# Design review: a minibinder against 3-deoxy-D-manno-octulosonate 8-phosphate phosphatase

A tyrosine on a surface helix marks this site on bacterial 3-deoxy-D-manno-octulosonate 8-phosphate phosphatase. The starting 67-residue minibinder covers that helix, a neighbouring strand and the adjoining loops. All structures and changes in binding described here are computed predictions, not measurements.

Target sequence: MIQNQKIDNLEERLSKIKLVAFDVDGVLTNGEIIYSESGEELKIFNAKDGHGIVMLNHKGFTTAIITARQTPIIDRRAKDLDITHVYQGAKNKLIALQYLMGKHNLDYSEIAYVGDDMPDVCILERVGLAFCPNDAAEEVKKICHFISSKEGGKGAVREISDFILSGIKDKTLV

Starting binder: MRRLTRRRLARLLRELREEQKNGSVVSSSMTPAERRNPRGSVLRHILRREYPGDPRAERVRARLRRQ

Predicted complex (target, then binder):
């Protein structure tokens, strides 16, 4: 994990996080678009990333997906991982996030977001903790608090999940 | 203090119409009642969060609750 910005009192910031939200393409996947000859769309997910999300849920975090894509594949993956909030077809991802915040009485300081490209910038510049994979767009890397040492769909989400979880473990060592 | 001007409200309404065309105003966590008016539900929650105490936002939210 690469710290891209200085953060005063990281432990306190981590302690405020209640919701972790993710883009899909380029975050949970490597960003490749795969079509079969019959016109089926395929996505490749990483099992280690999936386990990271499961652990977040088990430790009481709420998890969400906000994606510009619209496909049953994402609903299937979210169900497998117990991801509660799924927003597909999001042209302006901030609208989806602000709805979620209003519905669940969340502040930006209580949100961690993982994004990789320009459509994610509107969220990344506002949330309490902003993360991206190692292969994210350069503009995204410049504004994130932390950059994973792993690429999208290749363990970045697992590393970020473990990092967020490490803030809880420190508190429970009383 | 952030205010909900007529211009900001008009822009928000346009953005919500575009998002509804793409299906993104419907969330997996919406109740059946919310799904009957997903754009109205999204607007109400956004106004509650982004414009707390704003008189225009309160009037719009009140109208949406009666629908």
């Amino acid at each position: 994990m690469i710290q891209n910005q200085k953060i005063d009192n990281l432990e306190e910031r981590l302690s405020k996080i209640k919701l972790v939200a993710f883009d899909v393409d380029g975050v949970l996947t490597n960003g490749e678009i795969i079509y079969s000859e019959s016109g089926e769309e395929l996505k490749i997910f990483n099992a280690k990333d999936g386990h990271g999300i499961v652990m977040l849920n088990h430790k009481g975090f709420t998890t969400a997906i906000i994606t510009a894509r619209q496909t049953p594949i994402i609903d299937r993956r979210a169900k497998d991982l117990d991801i509660t909030h799924v927003y597909q077809g999001a042209k302006n991802k901030l609208i989806a996030l602000q709805y979620l915040m209003g519905k669940h009485n969340l502040d930006y300081s209580e949100i961690a977001y993982v994004g990789d490209d320009m459509p994610d910038v509107c969220i990344l510049e506002r949330v309490g903790l902003a993360f991206c994979p190692n292969d994210a767009a350069e503009e995204v890397k410049k504004i994130c608090h932390f950059i994973s040492s792993k690429e999208g769909g290749k363990g970045a989400v697992r590393e970020i999940s473990d990092f967020i979880l490490s803030g809880i473990k420190d508190k429970t060592l009383v | 203090m952030r205010r909900l001007t007529r211009r900001r409200l008009a822009r928000l309404l346009r953005e919500l119409r575009e998002e509804q065309k793409n299906g993104s105003v419907v969330s997996s966590s919406m109740t059946p009642a919310e799904r009957r008016n997903p754009r109205g539900s999204v607007l109400r929650h956004i106004l509650r969060r982004e414009y707390p105490g704003d008189p225009r936002a309160e009037r719009v939210r009140a109208r949406l609750r009666r629908q």

The tyrosine is the target's Y99, and the strand runs from H85 to Q88. Substitutions are always in the binder. Each mutant is built from, and compared with, the best design so far, called the incumbent.

## 1. M30W and E34A

Binder M30 rests against target Y99, and E34 forms a salt bridge with target K103. The mutant scores far below the incumbent and cannot be placed reliably. Crowding by tryptophan or the missing charge could be responsible.

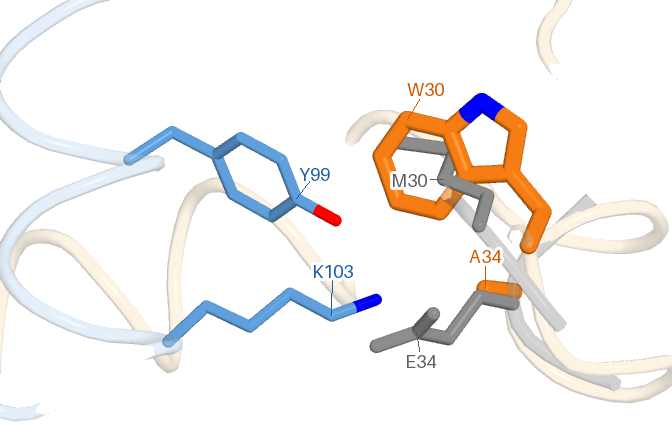
M30W and E34A overlaid on the earlier pose near Y99 and K103, with old side chains gray, new ones orange and target residues blue. Dashes in these pictures mark polar contacts in a single prediction; the discussion ignores those that don't recur across predictions.

## 2. E19F and I46L

Binder E19 hydrogen-bonds to the target backbone at K91 and N92, while I46 contacts target I95 and Q98. Predicted affinity decreases sharply. No dependable pose emerges, and although phenylalanine cannot make glutamate's hydrogen bonds, leucine may share the blame.

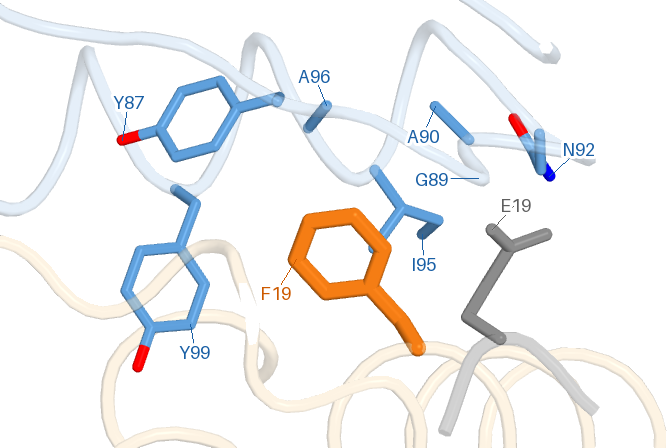
E19F among target residues including Y87, N92 and I95.

## 3. E19M

The same glutamate, which also touches target I95, now changes alone. This mutant scores below the incumbent. Its placement is uncertain, but two hydrophobic replacements faring poorly suggests that this position needs a hydrogen-bond acceptor or a negative charge.

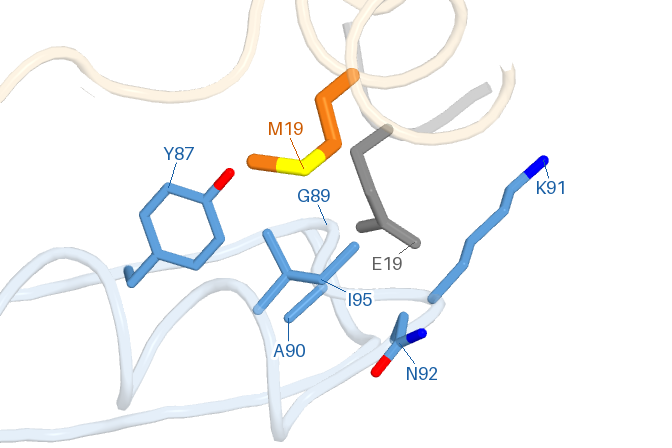
E19M beside target K91, N92 and I95.

## 4. E18D

In the binder's first helix, E18 only grazes target K91. Predicted affinity decreases, and the model settles on no clear pose. Aspartate keeps the charge, so shorter reach or a weaker preference for helices may be the cost.

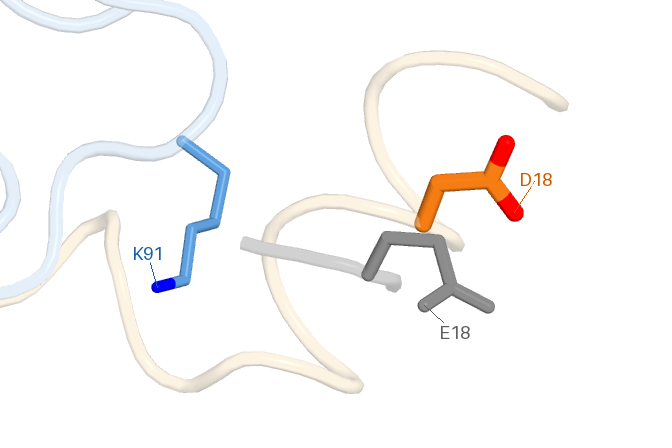
E18D near target K91.

## 5. S27P

Binder loop residue S27 lies against Y87 on the target strand. The mutant scores above the incumbent and replaces it. P27 touches both target Y87 and Y99, while binder S29 gains packing against target H85 and loses a backbone hydrogen bond to K103. Proline probably offers the tyrosines a nonpolar surface while stiffening the loop.

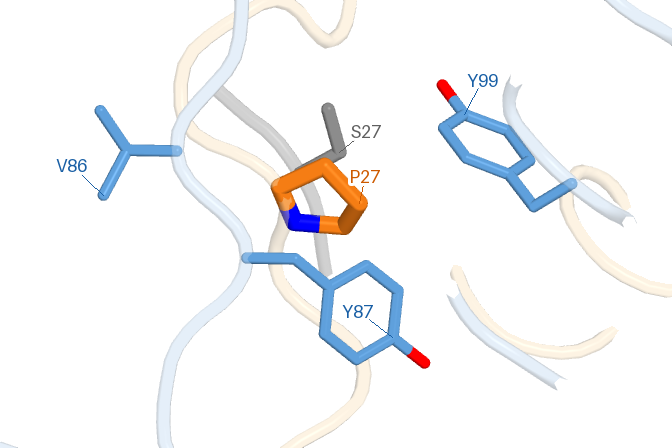
S27P with target V86, Y87 and Y99.

## 6. E15N

E15, in the binder's first helix, lightly contacts target N92 and I95. A large decrease in predicted affinity follows. N15 sits against I95 and two hydrogen bonds appear elsewhere, so the contacts do not explain the loss. Asparagine may weaken the helix.

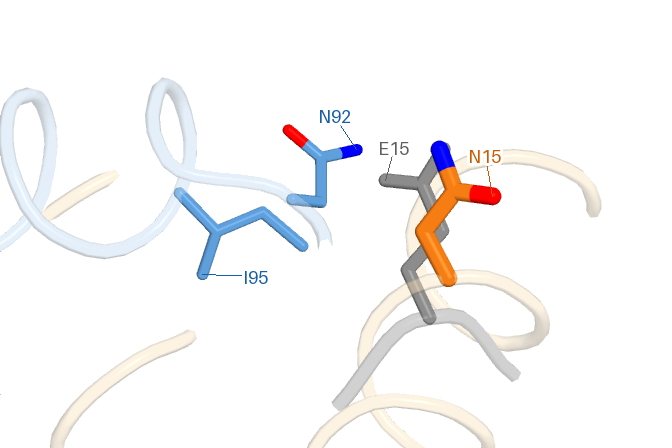
E15N beside target N92 and I95.

## 7. L12I and V25M

Binder L12 brushes target I95, and V25 has similarly faint contact with target Y87. The pair scores below the incumbent. I12 keeps no consistent contact, M25 remains marginal, and binder I46 leaves I95. Poorer coverage of that hydrophobic residue may outweigh hydrogen bonds gained elsewhere.

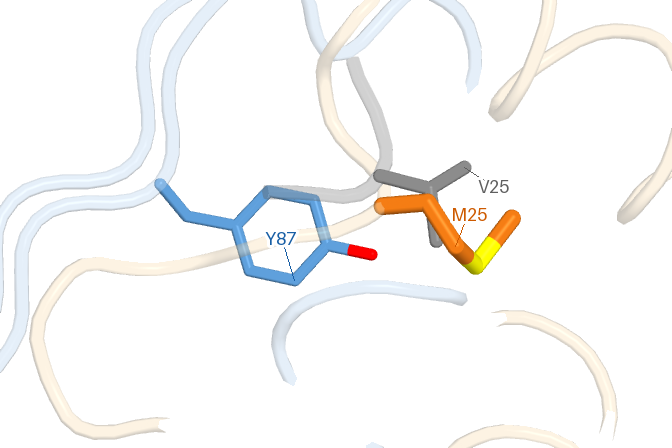
V25M next to target Y87.

## 8. H45F and I46V

In the binder's third helix, H45 lies over target Y99, G102 and K103, and I46 meets I95 and Q98. Predicted affinity increases, and both substitutions carry forward. F45 keeps histidine's partners, V46 touches Q98 and Y99, and binder L12 and E15 now cover I95. Phenylalanine plausibly suits the flat surface beside glycine better, though its effect cannot be separated from valine's.

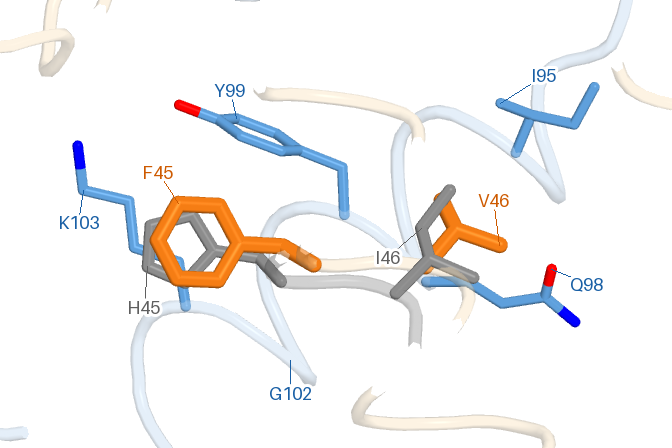
H45F and I46V against target I95, Q98, Y99, G102 and K103.

## 9. P27S and F45R

Binder P27 spans target Y87 and Y99, and F45 covers Y99, G102 and K103. The result scores far below the incumbent, with no trustworthy pose. Serine undoes an earlier gain, and arginine may add a penalty by placing charge where a nonpolar ring sits.

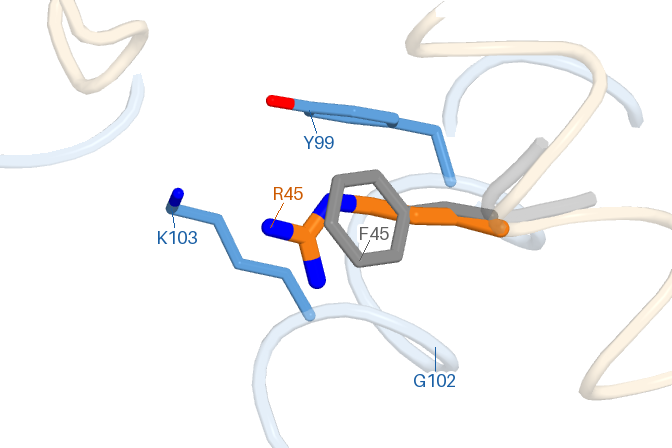
F45R near target Y99, G102 and K103.

## 10. V26L and S29D

Binder V26 has no lasting target contact, whereas S29 hydrogen-bonds to target H85 and, through its backbone, to K103. Scoring above the incumbent, this mutant takes its place. D29 keeps the backbone bond and trades H85 for hydrogen bonds to target Y99 and H104. L26 merely skims target V86. The carboxylate's new partners make aspartate the likelier contributor, but neither substitution is tested alone.

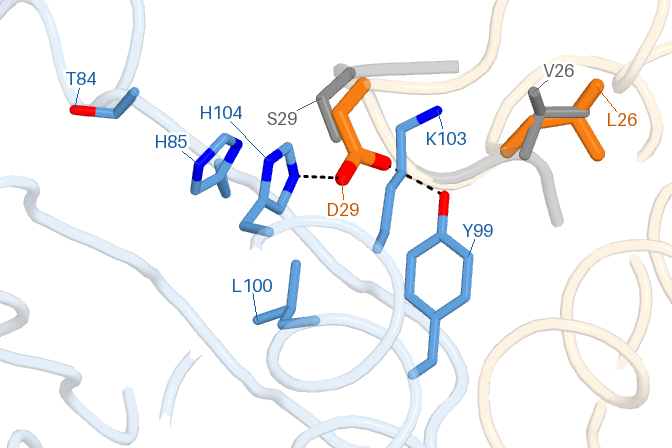
S29D and V26L with target H85, Y99, K103 and H104.

## 11. R49Q

R49, on the binder's third helix, leans on target M101 and forms a salt bridge with D107. With glutamine there, predicted affinity decreases steeply. Q49 retains M101 but loses the bridge, and binder D29 loses its packing against target H104. Either loss could contribute, though the contacts alone do not establish a cause.

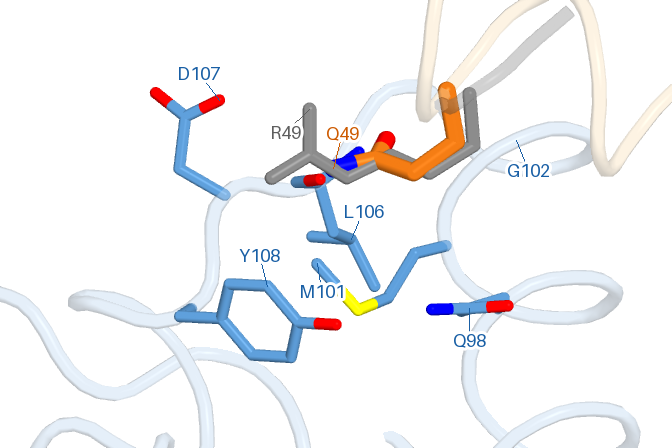
R49Q near target Q98, M101 and D107.

## 12. D29S and V46I

Both substitutions restore starting residues. Binder D29 hydrogen-bonds to target Y99 and H104, and V46 contacts Q98 and Y99. The double reversion scores far below the incumbent. S29 retains only its backbone bond to target K103, and I46 shifts from Y99 to I95. Both positions thus give up Y99, which may explain the size of the drop.

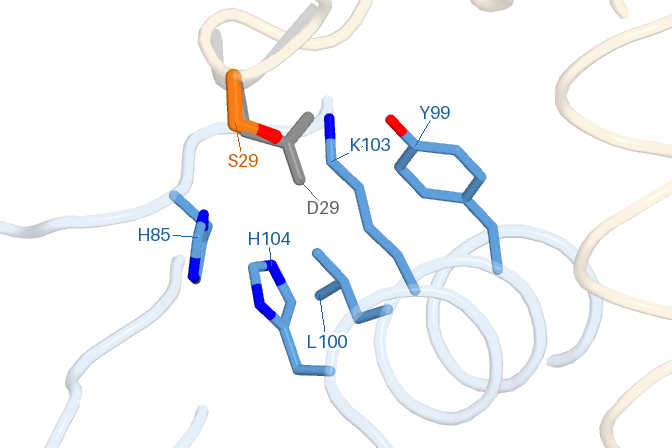
D29S with target H85, Y99, K103 and H104.

## 13. P27N and E50R

Binder P27 sits against target Y87 and Y99, while E50 hydrogen-bonds to target Q98. Predicted affinity decreases greatly. N27 exchanges both tyrosines for a hydrogen bond to target D75, whereas R50 preserves the Q98 contacts. Lost proline packing is the more visible explanation, although the charge reversal could also matter.

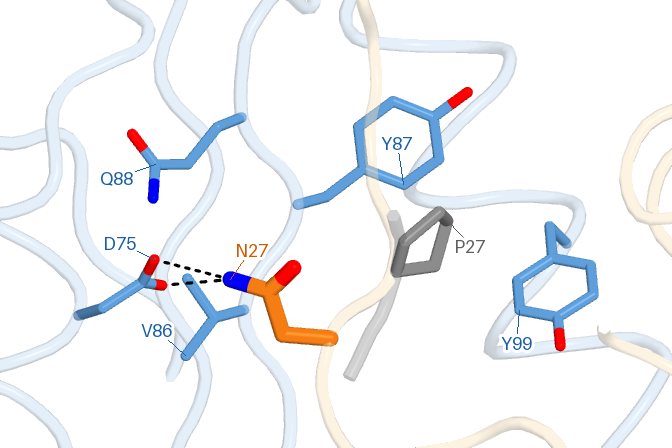
P27N among target D75, Y87 and Y99.

## 14. S41A and R49A

Binder S41 just reaches target Y99, and R49 engages target M101 and D107. The mutant scores about level with the incumbent, which stays. A49 contacts target Q98 and M101 without a salt bridge, and A41 remains peripheral. The bridge therefore looks dispensable here: the R49Q penalty may be particular to glutamine, or S41A may compensate, perhaps by stabilizing the helix.

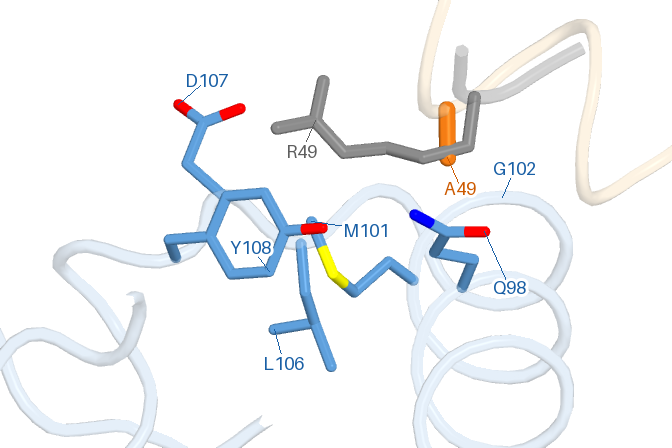
R49A near target Q98, M101 and D107.

## 15. N22A and R48L

The backbone of binder N22 hydrogen-bonds to target Q70, and R48 bonds to target N105 and the backbone of G102. This pair scores far below the incumbent and yields no reliable placement. Leucine cannot replace arginine's hydrogen bonds at the end of the target helix, and alanine may also reshape the binder loop.

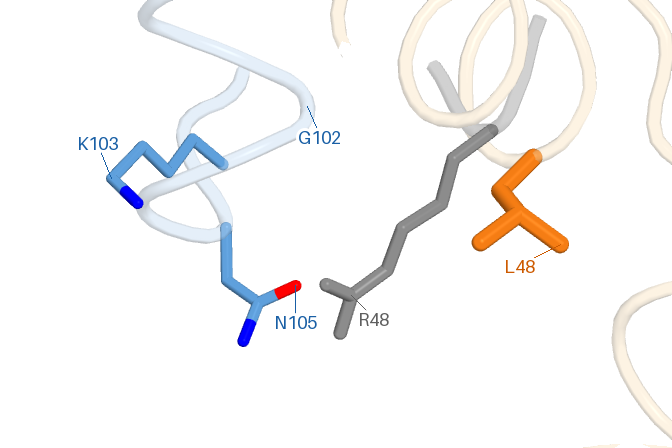
R48L overlaid on the earlier pose beside target G102, K103 and N105.

## The resulting design

The best design overall is mutant 10, carrying V26L, S27P, S29D, H45F and I46V. It scores far above the starting binder, and its interface is predicted with confidence.

Final binder: MRRLTRRRLARLLRELREEQKNGSVLPSDMTPAERRNPRGSVLRFVLRREYPGDPRAERVRARLRRQ

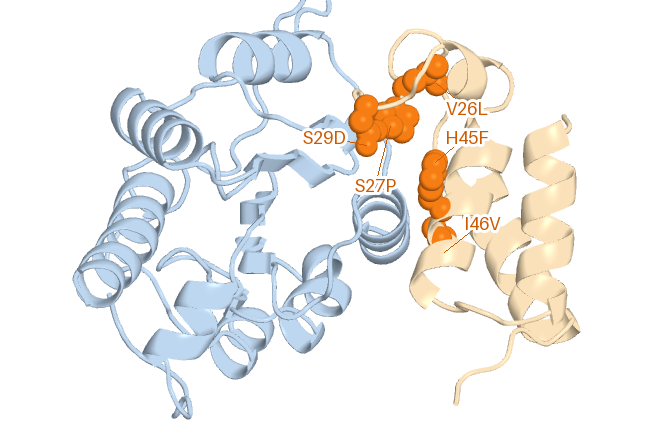
The final complex, with the target pale blue, the binder pale orange and side chains that differ from the start as orange spheres.

## What this target wants

The predictions favor a binder that surrounds target Y99. Binder P27 links it to target Y87, D29 accepts hydrogen bonds from it and target H104, and M30, V42, F45 and V46 supply nonpolar packing. Proline at 27 has the cleanest support. A carboxylate at 29, an aromatic ring at 45 and a compact hydrophobe at 46 are supported only by paired substitutions.

Around this core, the predictions favor keeping binder glutamates 15, 18 and 19 near the target's K91 loop and I95. Less certainly, they favor E34 opposite target K103 and R48 at the end of the target helix. Position 49 accepts arginine, or alanine alongside S41A, but glutamine is disfavored.

The changes to avoid, by these predictions, are hydrophobic replacements for E19, polar replacements for P27 and substitutions that pull side chains away from Y99. Lightly contacting positions also deserve care, since single substitutions at E15 and E18 both decrease predicted affinity.